# Nanobody variants against a HicB family antitoxin

The target is the toxin-antitoxin system HicB family antitoxin from Erysipelotrichaceae bacterium.

Target sequence: MNYPMRLYTVETVEGPEWIAEFVDIFGCVGGGNTAKGALEDALINLEYYLGFVKERGEDIPQPSDYNECNGKIALRLPKSMHRRLLKLSEDEGKSLNQLILDSFERKMGGNE

Starting nanobody, numbered sequentially along its chain: EVQLVESGGGLVQAGGSLRLSCVASGITVDKNSLAWYRQPPGNERDWVATIAYSVTRYADSVKGRFTVSRDNAKNTLYLQMNSLEPEDTATYYCWDFRGGIWGQGTLVTVSS

In silico complex, binder last:
């Protein structure tokens, strides 16, 4: 199952922190110092949560609006990270969207 | 070995307050994803609140009334419960996503 996710930053006294959360799995949130780390944390948390639900014999939550996944997420970046990505985009001739997708596909096991 | 020990439950009148504690050993509460769940009598466990890094999230039924926090020096997760209602009556559990482990729970009874 593919659950919709939000991935964003919050500012803290220690600097920006990445947060990943699933809209349909209430309370399933991951965090980290990088987008990749936050995504990994959230996916691990999801795996354990779904395992607990199955062990109890409860129904697994269905993704809301399953047919309405439109491939869009809201992404907020630290200003310095945004600048660096814009520079990378120019240097490599790739869109910001493509740079981000390449990174996520590698971690999510795109060849698996 | 990971252990979570909940305490602070008791009998309280509607409108009252309680603070629950979850003392962890074998893990740190710092920057990990931890949650409070509750199991009303005769019902399934419901998510109450999550803390992941700097982010907190709450079930709609408790938002504005409950606050999750942690004390890293004491390796303890807290749930401050205010404006308690009879529907908050449940056994409250601390959950560690990464360890996939529950505490033994602490009973909260809210009388009308």
């Amino acid at each position: 199952m593919n659950y919709p996710m939000r991935l964003y930053t919050v500012e803290t006294v220690e600097g920006p922190e990445w947060i990943a959360e699933f809209v349909d799995i209430f309370g399933c949130v991951g965090g980290g110092n990088t987008a990749k780390g936050a995504l990994e944390d959230a996916l691990i948390n999801l795996e354990y949560y779904l395992g607990f639900v199955k062990e109890r014999g409860e129904d697994i939550p269905q993704p809301s609006d399953y047919n309405e996944c439109n491939g869009k997420i809201a992404l907020r970046l630290p200003k310095s990270m945004h600048r660096r990505l814009l520079k990378l985009s120019e240097d490599e001739g790739k869109s910001l969207n493509q740079l981000i997708l390449d990174s996520f596909e590698r971690k999510m096991g795109g060849n698996e | 070995e990971v252990q979570l020990v909940e305490s602070g439950g008791g009998l309280v009148q509607a409108g009252g307050s309680l603070r629950l504690s979850c003392v962890a050993s074998g893990i740190t509460v710092d920057k990990n994803s931890l949650a409070w769940y509750r199991q009303p009598p005769g019902n399934e466990r419901d998510w109450v609140a999550t803390i992941a890094y700097s982010v907190t999230r709450y079930a709609d039924s408790v938002k504005g009334r409950f606050t999750v926090s942690r004390d890293n020096a004491k390796n303890t997760l807290y749930l401050q419960m205010n404006s308690l209602e009879p529907e908050d009556t449940a056994t409250y559990y601390c959950w560690d996503f990464r360890g996939g482990i529950w505490g033994q729970g602490t009973l909260v009874t809210v009388s009308s």

Every structure and every effect on binding described here comes from computation, not from experiment.

1. How do F97Y and G99D, both in CDR3, affect the starting design? The variant scores above it and becomes the reference, the design that receives further edits. Phe97 lies against target Asn45, whereas Tyr97 also reaches target Asp41 and Ile44 and hydrogen-bonds to Asp41 and the Val29 backbone. Asp99 has no stable partner, so the added hydroxyl may explain the gain, though neither edit is tested alone.

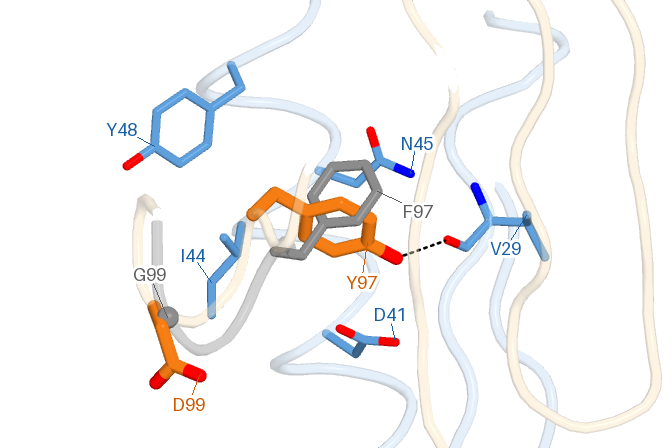
F97Y and G99D near target Val29, Asp41 and Asn45, with old side chains gray, new ones orange and target residues blue. Throughout, dashed lines are the polar contacts of just the one model drawn; the discussion ignores those that don't recur across predictions.

2. What happens with A52F, S54K and R57Y in CDR2? The modelled interaction gets weaker, and the binder cannot be placed reliably. In the reference, Ala52 rests on target Val29 and Gly30, Ser54 hydrogen-bonds to target Glu17, and Arg57 forms a salt bridge with target Glu21. Crowding or the loss of these polar links could be responsible.

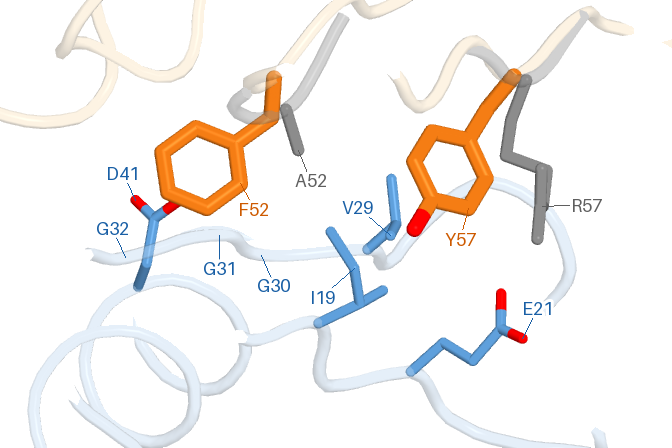
R57Y and A52F laid onto the earlier pose, near target Glu21, Val29 and Gly30.

3. How does Y53F fare together with Y97W? The pair is predicted to boost binding and is carried into the new reference. Trp97 gives up the tyrosine's hydrogen bonds for one to the target's Gly27 backbone, and its larger ring covers Gly27, Cys28, Asn45 and Tyr49. In CDR2, Phe53 lies on target Glu17, Gly30, Gly31 and Asp41. Spanning a target loop and helix with one ring plausibly helps, but either edit may contribute.

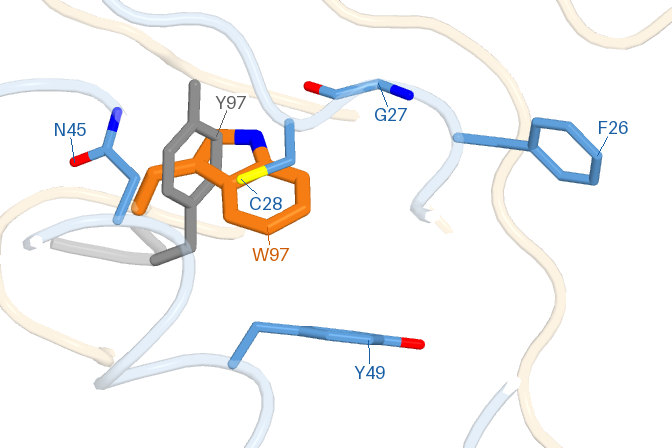
Y97W beside target Gly27, Cys28, Asn45 and Tyr49.

4. What do K31R, A52T and V55L do? The variant scores far below the reference and has no dependable pose. Lys31 in CDR1 lacks a steady partner, while Ala52 and Val55 fit against target strand residues Val29 and Ile19, respectively. Larger side chains may not fit there.

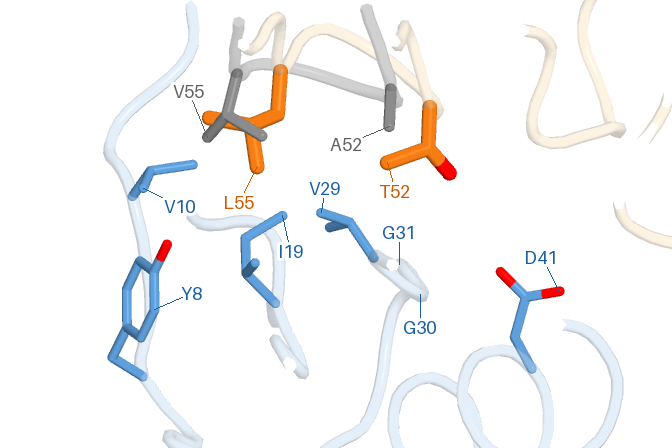
V55L and A52T near target Val10, Ile19 and Val29.

5. How does the calculation treat S54D, R57S and D99E? It strongly disfavors them and leaves the pose uncertain. Asp54 would put a negative charge beside target Glu17, and Ser57 cannot replace the salt bridge to target Glu21. Both seem poorly suited to these acidic strands.

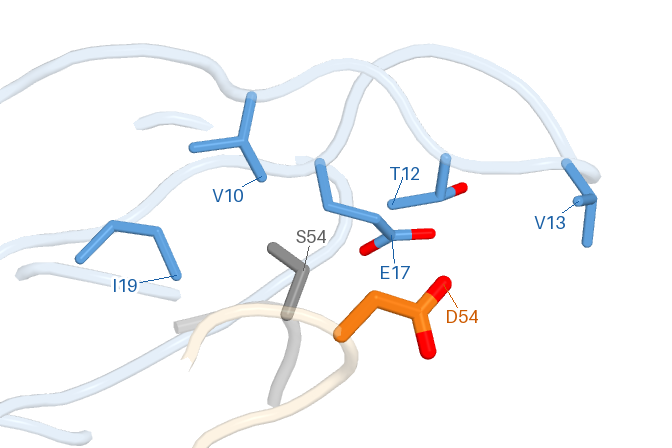
S54D near target Thr12, Glu17 and Ile19.

6. What follows from F53Q with W97Y? The modelled interaction gets much weaker. Tyr97 keeps the hydrogen bond to target Gly27 but no longer packs against Gly27, Cys28 or Tyr49, and Gln53 loses target Gly30 and Asp41. Broad aromatic coverage appears to matter beyond that bond.

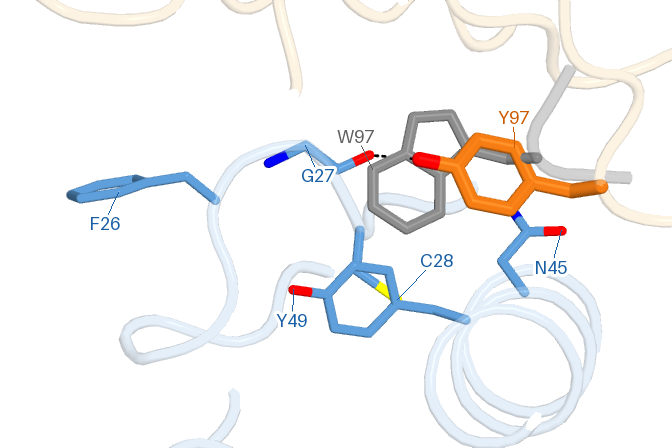
W97Y beside target Gly27, Cys28, Asn45 and Tyr49.

7. What is the effect of two asparagines, A52N and S54N? They are predicted to diminish binding sharply, and no trustworthy pose emerges. Asn52 would bring a larger, polar group against hydrophobic target Val29, while Asn54 may not reproduce serine's hydrogen-bond geometry with target Glu17.

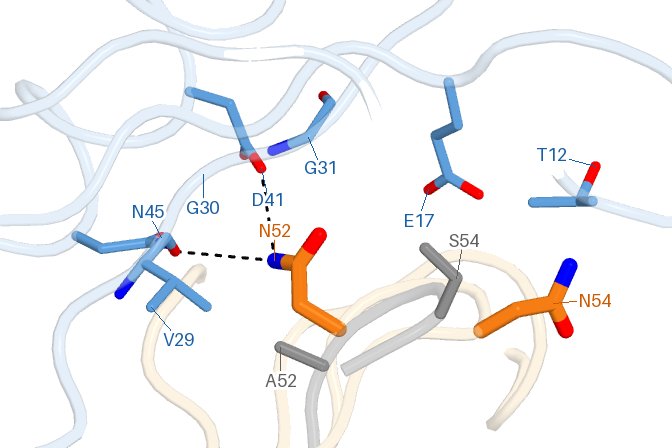
A52N and S54N near target Glu17, Val29 and Gly30.

8. Where does a variant with F53Y, R57T and R98M land? It scores far below the reference. Tyr53 retains most of the ring's contacts, but Thr57 loses the salt bridge to target Glu21 and a hydrogen bond to target Tyr8. Met98 loses the salt bridge to target Asp41. Removing both charge pairs is the likely cost.

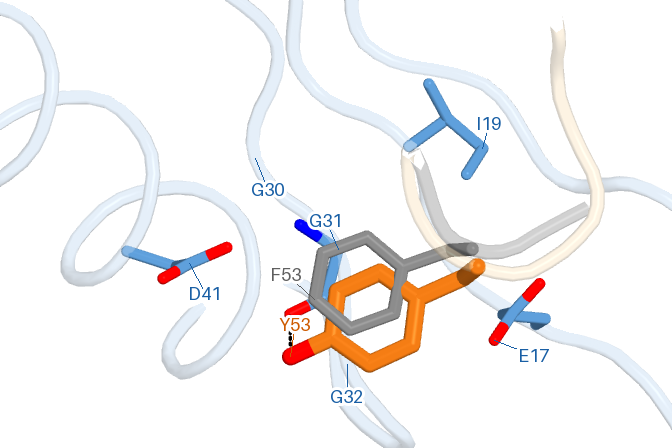
F53Y beside target Glu17, Gly30 and Gly31.

9. What about F53W, R57A and D99T? The calculation disfavors them. Trp53 gains a hydrogen bond to target Asp41, and Thr99 stays marginal. However, Ala57 loses the arginine's partners and binder Trp97 loses its bond to target Gly27, which apparently outweighs the gain.

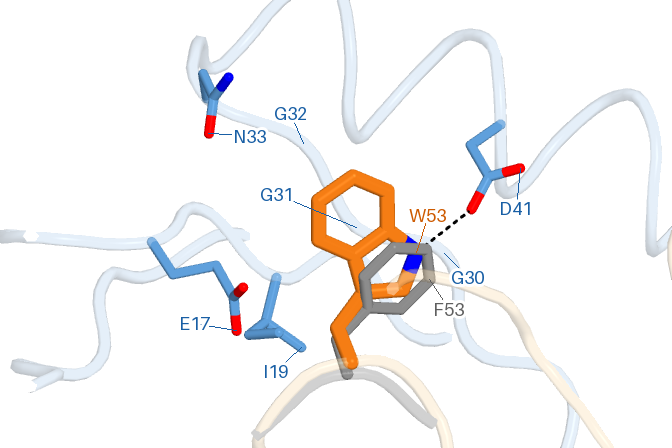
F53W near target Glu17, Gly31, Gly32 and Asp41.

10. How do R57N and D99I change the modelled interaction? It gets much weaker. Asn57 hydrogen-bonds to target Glu21 but has no charge and no bond to target Tyr8. Binder position 99 only grazes target Tyr48 before and after, so the missing arginine is the likelier cause.

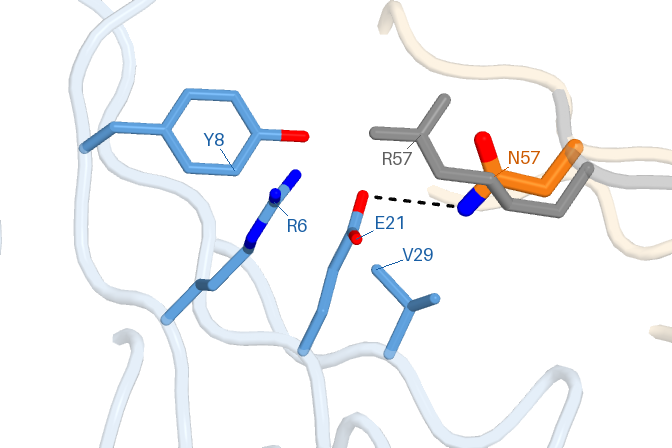
R57N near target Arg6, Tyr8 and Glu21.

11. What is predicted for K31E, R57T and D99Y? They are expected to diminish binding greatly, and the pose is unresolved. Of the replaced residues, only Arg57 has firm partners, target Tyr8 and Glu21. Its loss is again suspect, although the other edits cannot be excluded.

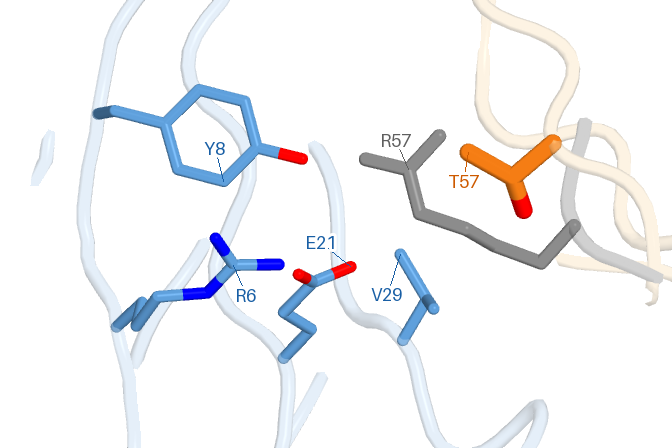
R57T near target Tyr8, Glu21 and Val29.

12. How do T50M, A52N and W97F compare with the reference? They score far below it, with no reliable placement. Thr50 and Trp97 both hydrogen-bond to the target's Gly27 backbone, and neither replacement side chain can donate such a bond. Asn52 may also crowd target Val29.

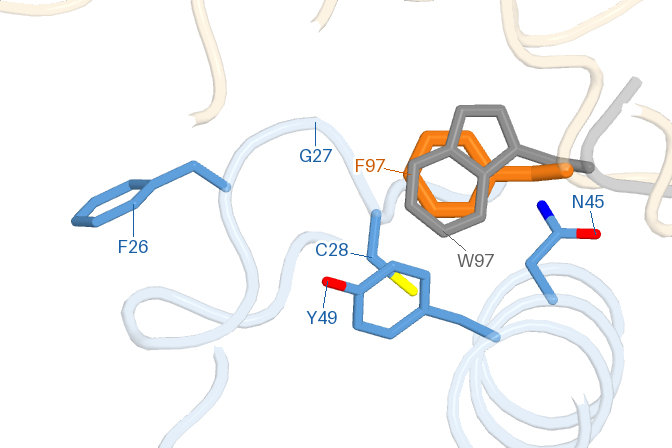
W97F beside target Gly27, Cys28 and Tyr49.

13. What comes of D30S and N32H in CDR1, with T56I in CDR2? The calculation favors this variant, which becomes the reference. None of these positions touches the target steadily, before or after. Binder Arg98 gains packing against target Ile44, but the contacts do not otherwise explain the result.

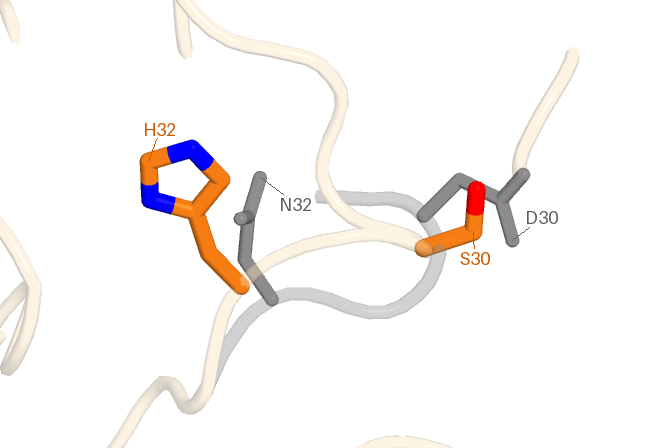
D30S and N32H, with no target residue near enough to draw.

14. How does the binder respond to T50Y and D99G? The modelled interaction gets far weaker. Tyr50 hydrogen-bonds to target Glu21 and covers Phe26, Gly27 and Val29, but sacrifices threonine's bond to the Gly27 backbone. Gly99 has no steady partner, and the binder's framework loses contact with target Tyr49 and Glu58. The bulky ring may disturb the wider fit.

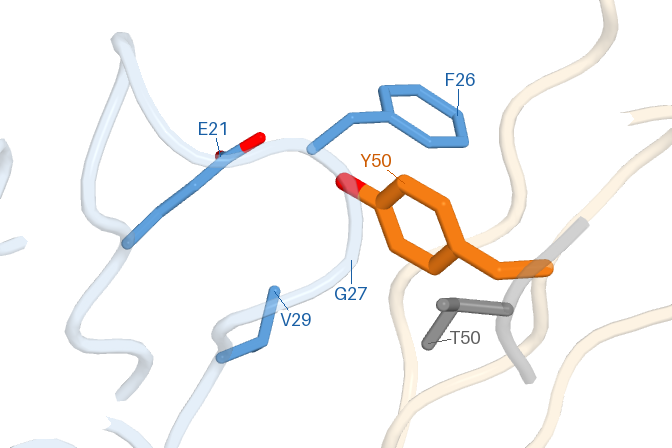
T50Y beside target Glu21, Phe26, Gly27 and Val29.

15. What results from R57N, W95L and R98K? The variant scores far below the reference. Lys98 preserves the salt bridge to target Asp41, though the backbone hydrogen bond to target Asn45 disappears. Leu95 loses tryptophan's contact with target Tyr48, and Asn57 merely brushes target Glu21. The costs of these losses cannot be separated.

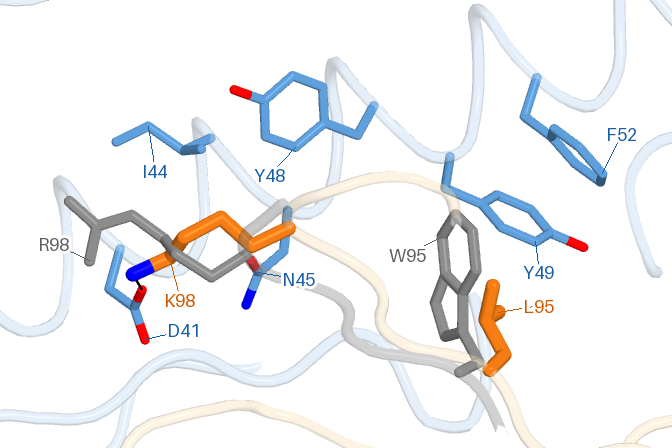
R98K and W95L near target Asp41, Asn45 and Tyr48.

16. What do F53G and S54N bring? They are predicted to diminish binding severely, leaving no convincing pose. Glycine removes the ring that covers target Glu17, Gly30 and Gly31 and may loosen CDR2. Asn54 again replaces a serine that hydrogen-bonds to target Glu17.

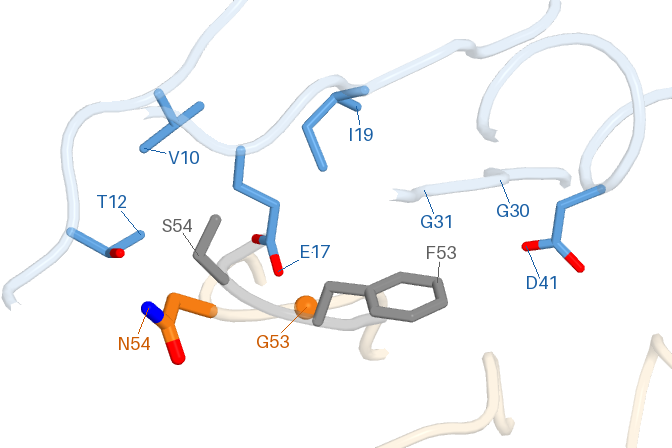
S54N and F53G laid onto the earlier pose, near target Glu17, Gly30 and Gly31.

17. What if H32N and F53Y restore two starting residues? The variant scores below the reference. Tyr53 keeps the ring's packing and adds a hydrogen bond to target Asp41, while binder position 32 still lacks a steady partner. The contacts leave the decline unexplained, and show that an extra hydrogen bond does not guarantee a better prediction.

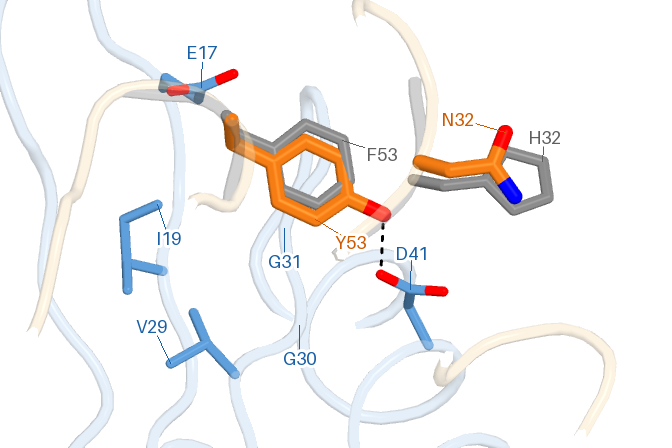
F53Y and H32N with target Glu17, Gly30, Gly31 and Asp41.

18. How are W97Q and G100L judged? The calculation strongly disfavors them, and the binder shifts on the target. Gln97 hydrogen-bonds to target Val29, Asp41 and Asn45 but leaves Gly27, Cys28 and Tyr49, while Leu100 only skims target Ile44. Polar bonds seem a poor substitute for tryptophan's broad surface.

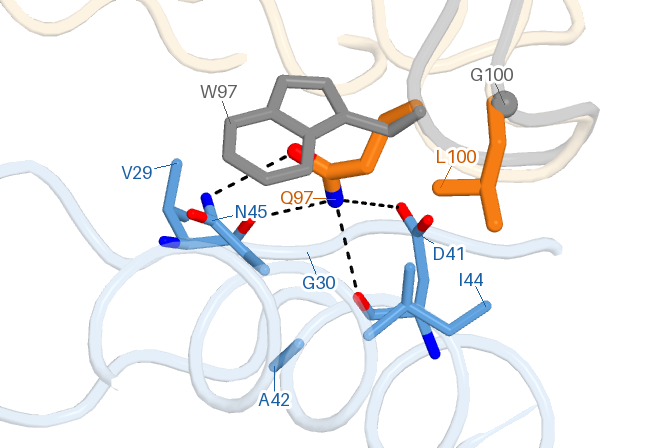
W97Q and G100L near target Val29, Asp41, Ile44 and Asn45.

19. What happens with R98Y and D99M? The modelled interaction gets much weaker. Tyr98 loses arginine's salt bridge to target Asp41, its packing against Ile44 and its backbone bond to Asn45. Met99 remains peripheral, which points to position 98 as the likelier cause.

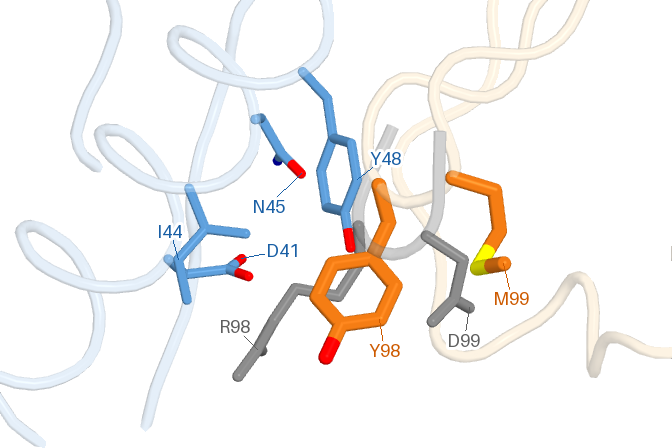
R98Y and D99M near target Asp41, Ile44, Asn45 and Tyr48.

The best design is variant 13, which scores far above the start and has a moderately confident predicted interface. It accumulates D30S, N32H, Y53F, T56I, F97W and G99D.

Final sequence: EVQLVESGGGLVQAGGSLRLSCVASGITVSKHSLAWYRQPPGNERDWVATIAFSVIRYADSVKGRFTVSRDNAKNTLYLQMNSLEPEDTATYYCWDWRDGIWGQGTLVTVSS

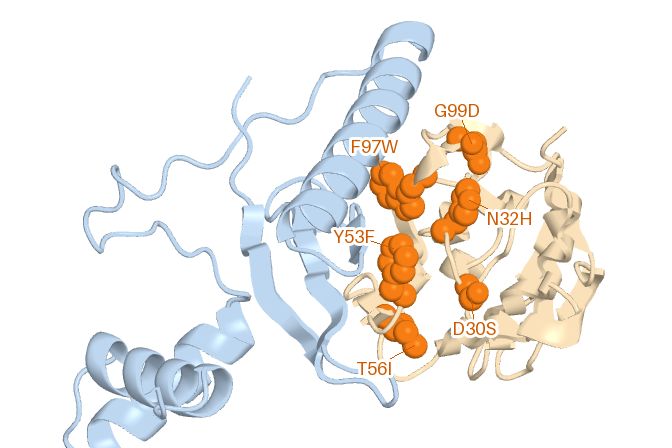
The final complex, with the target pale blue, the binder pale orange and side chains that differ from the start as orange spheres.

Against this target, the predictions favor broad aromatic surfaces combined with well-placed positive charges. Binder Trp97 spans the target's Gly27 loop and the helix bearing Asn45 and Tyr49, Phe53 covers target Gly30 and Gly31, and Trp95 meets target Tyr48. The framework aromatics Tyr37, Trp47 and Trp102 extend this packing. Binder Arg57 and Arg98 pair with target Glu21 and Asp41, respectively, and every variant replacing either arginine scores below its reference.

Elsewhere in CDR2, the predictions favor compact side chains: Thr50 and Ser54 for hydrogen bonds to target Gly27 and Glu17, and Ala52 and Val55 for packing against target Val29 and Ile19. They argue against enlarging these residues, placing an acid beside target Glu17, or trading aromatic coverage for extra hydrogen bonds. Because every variant combines edits, each preference at a single position remains an inference.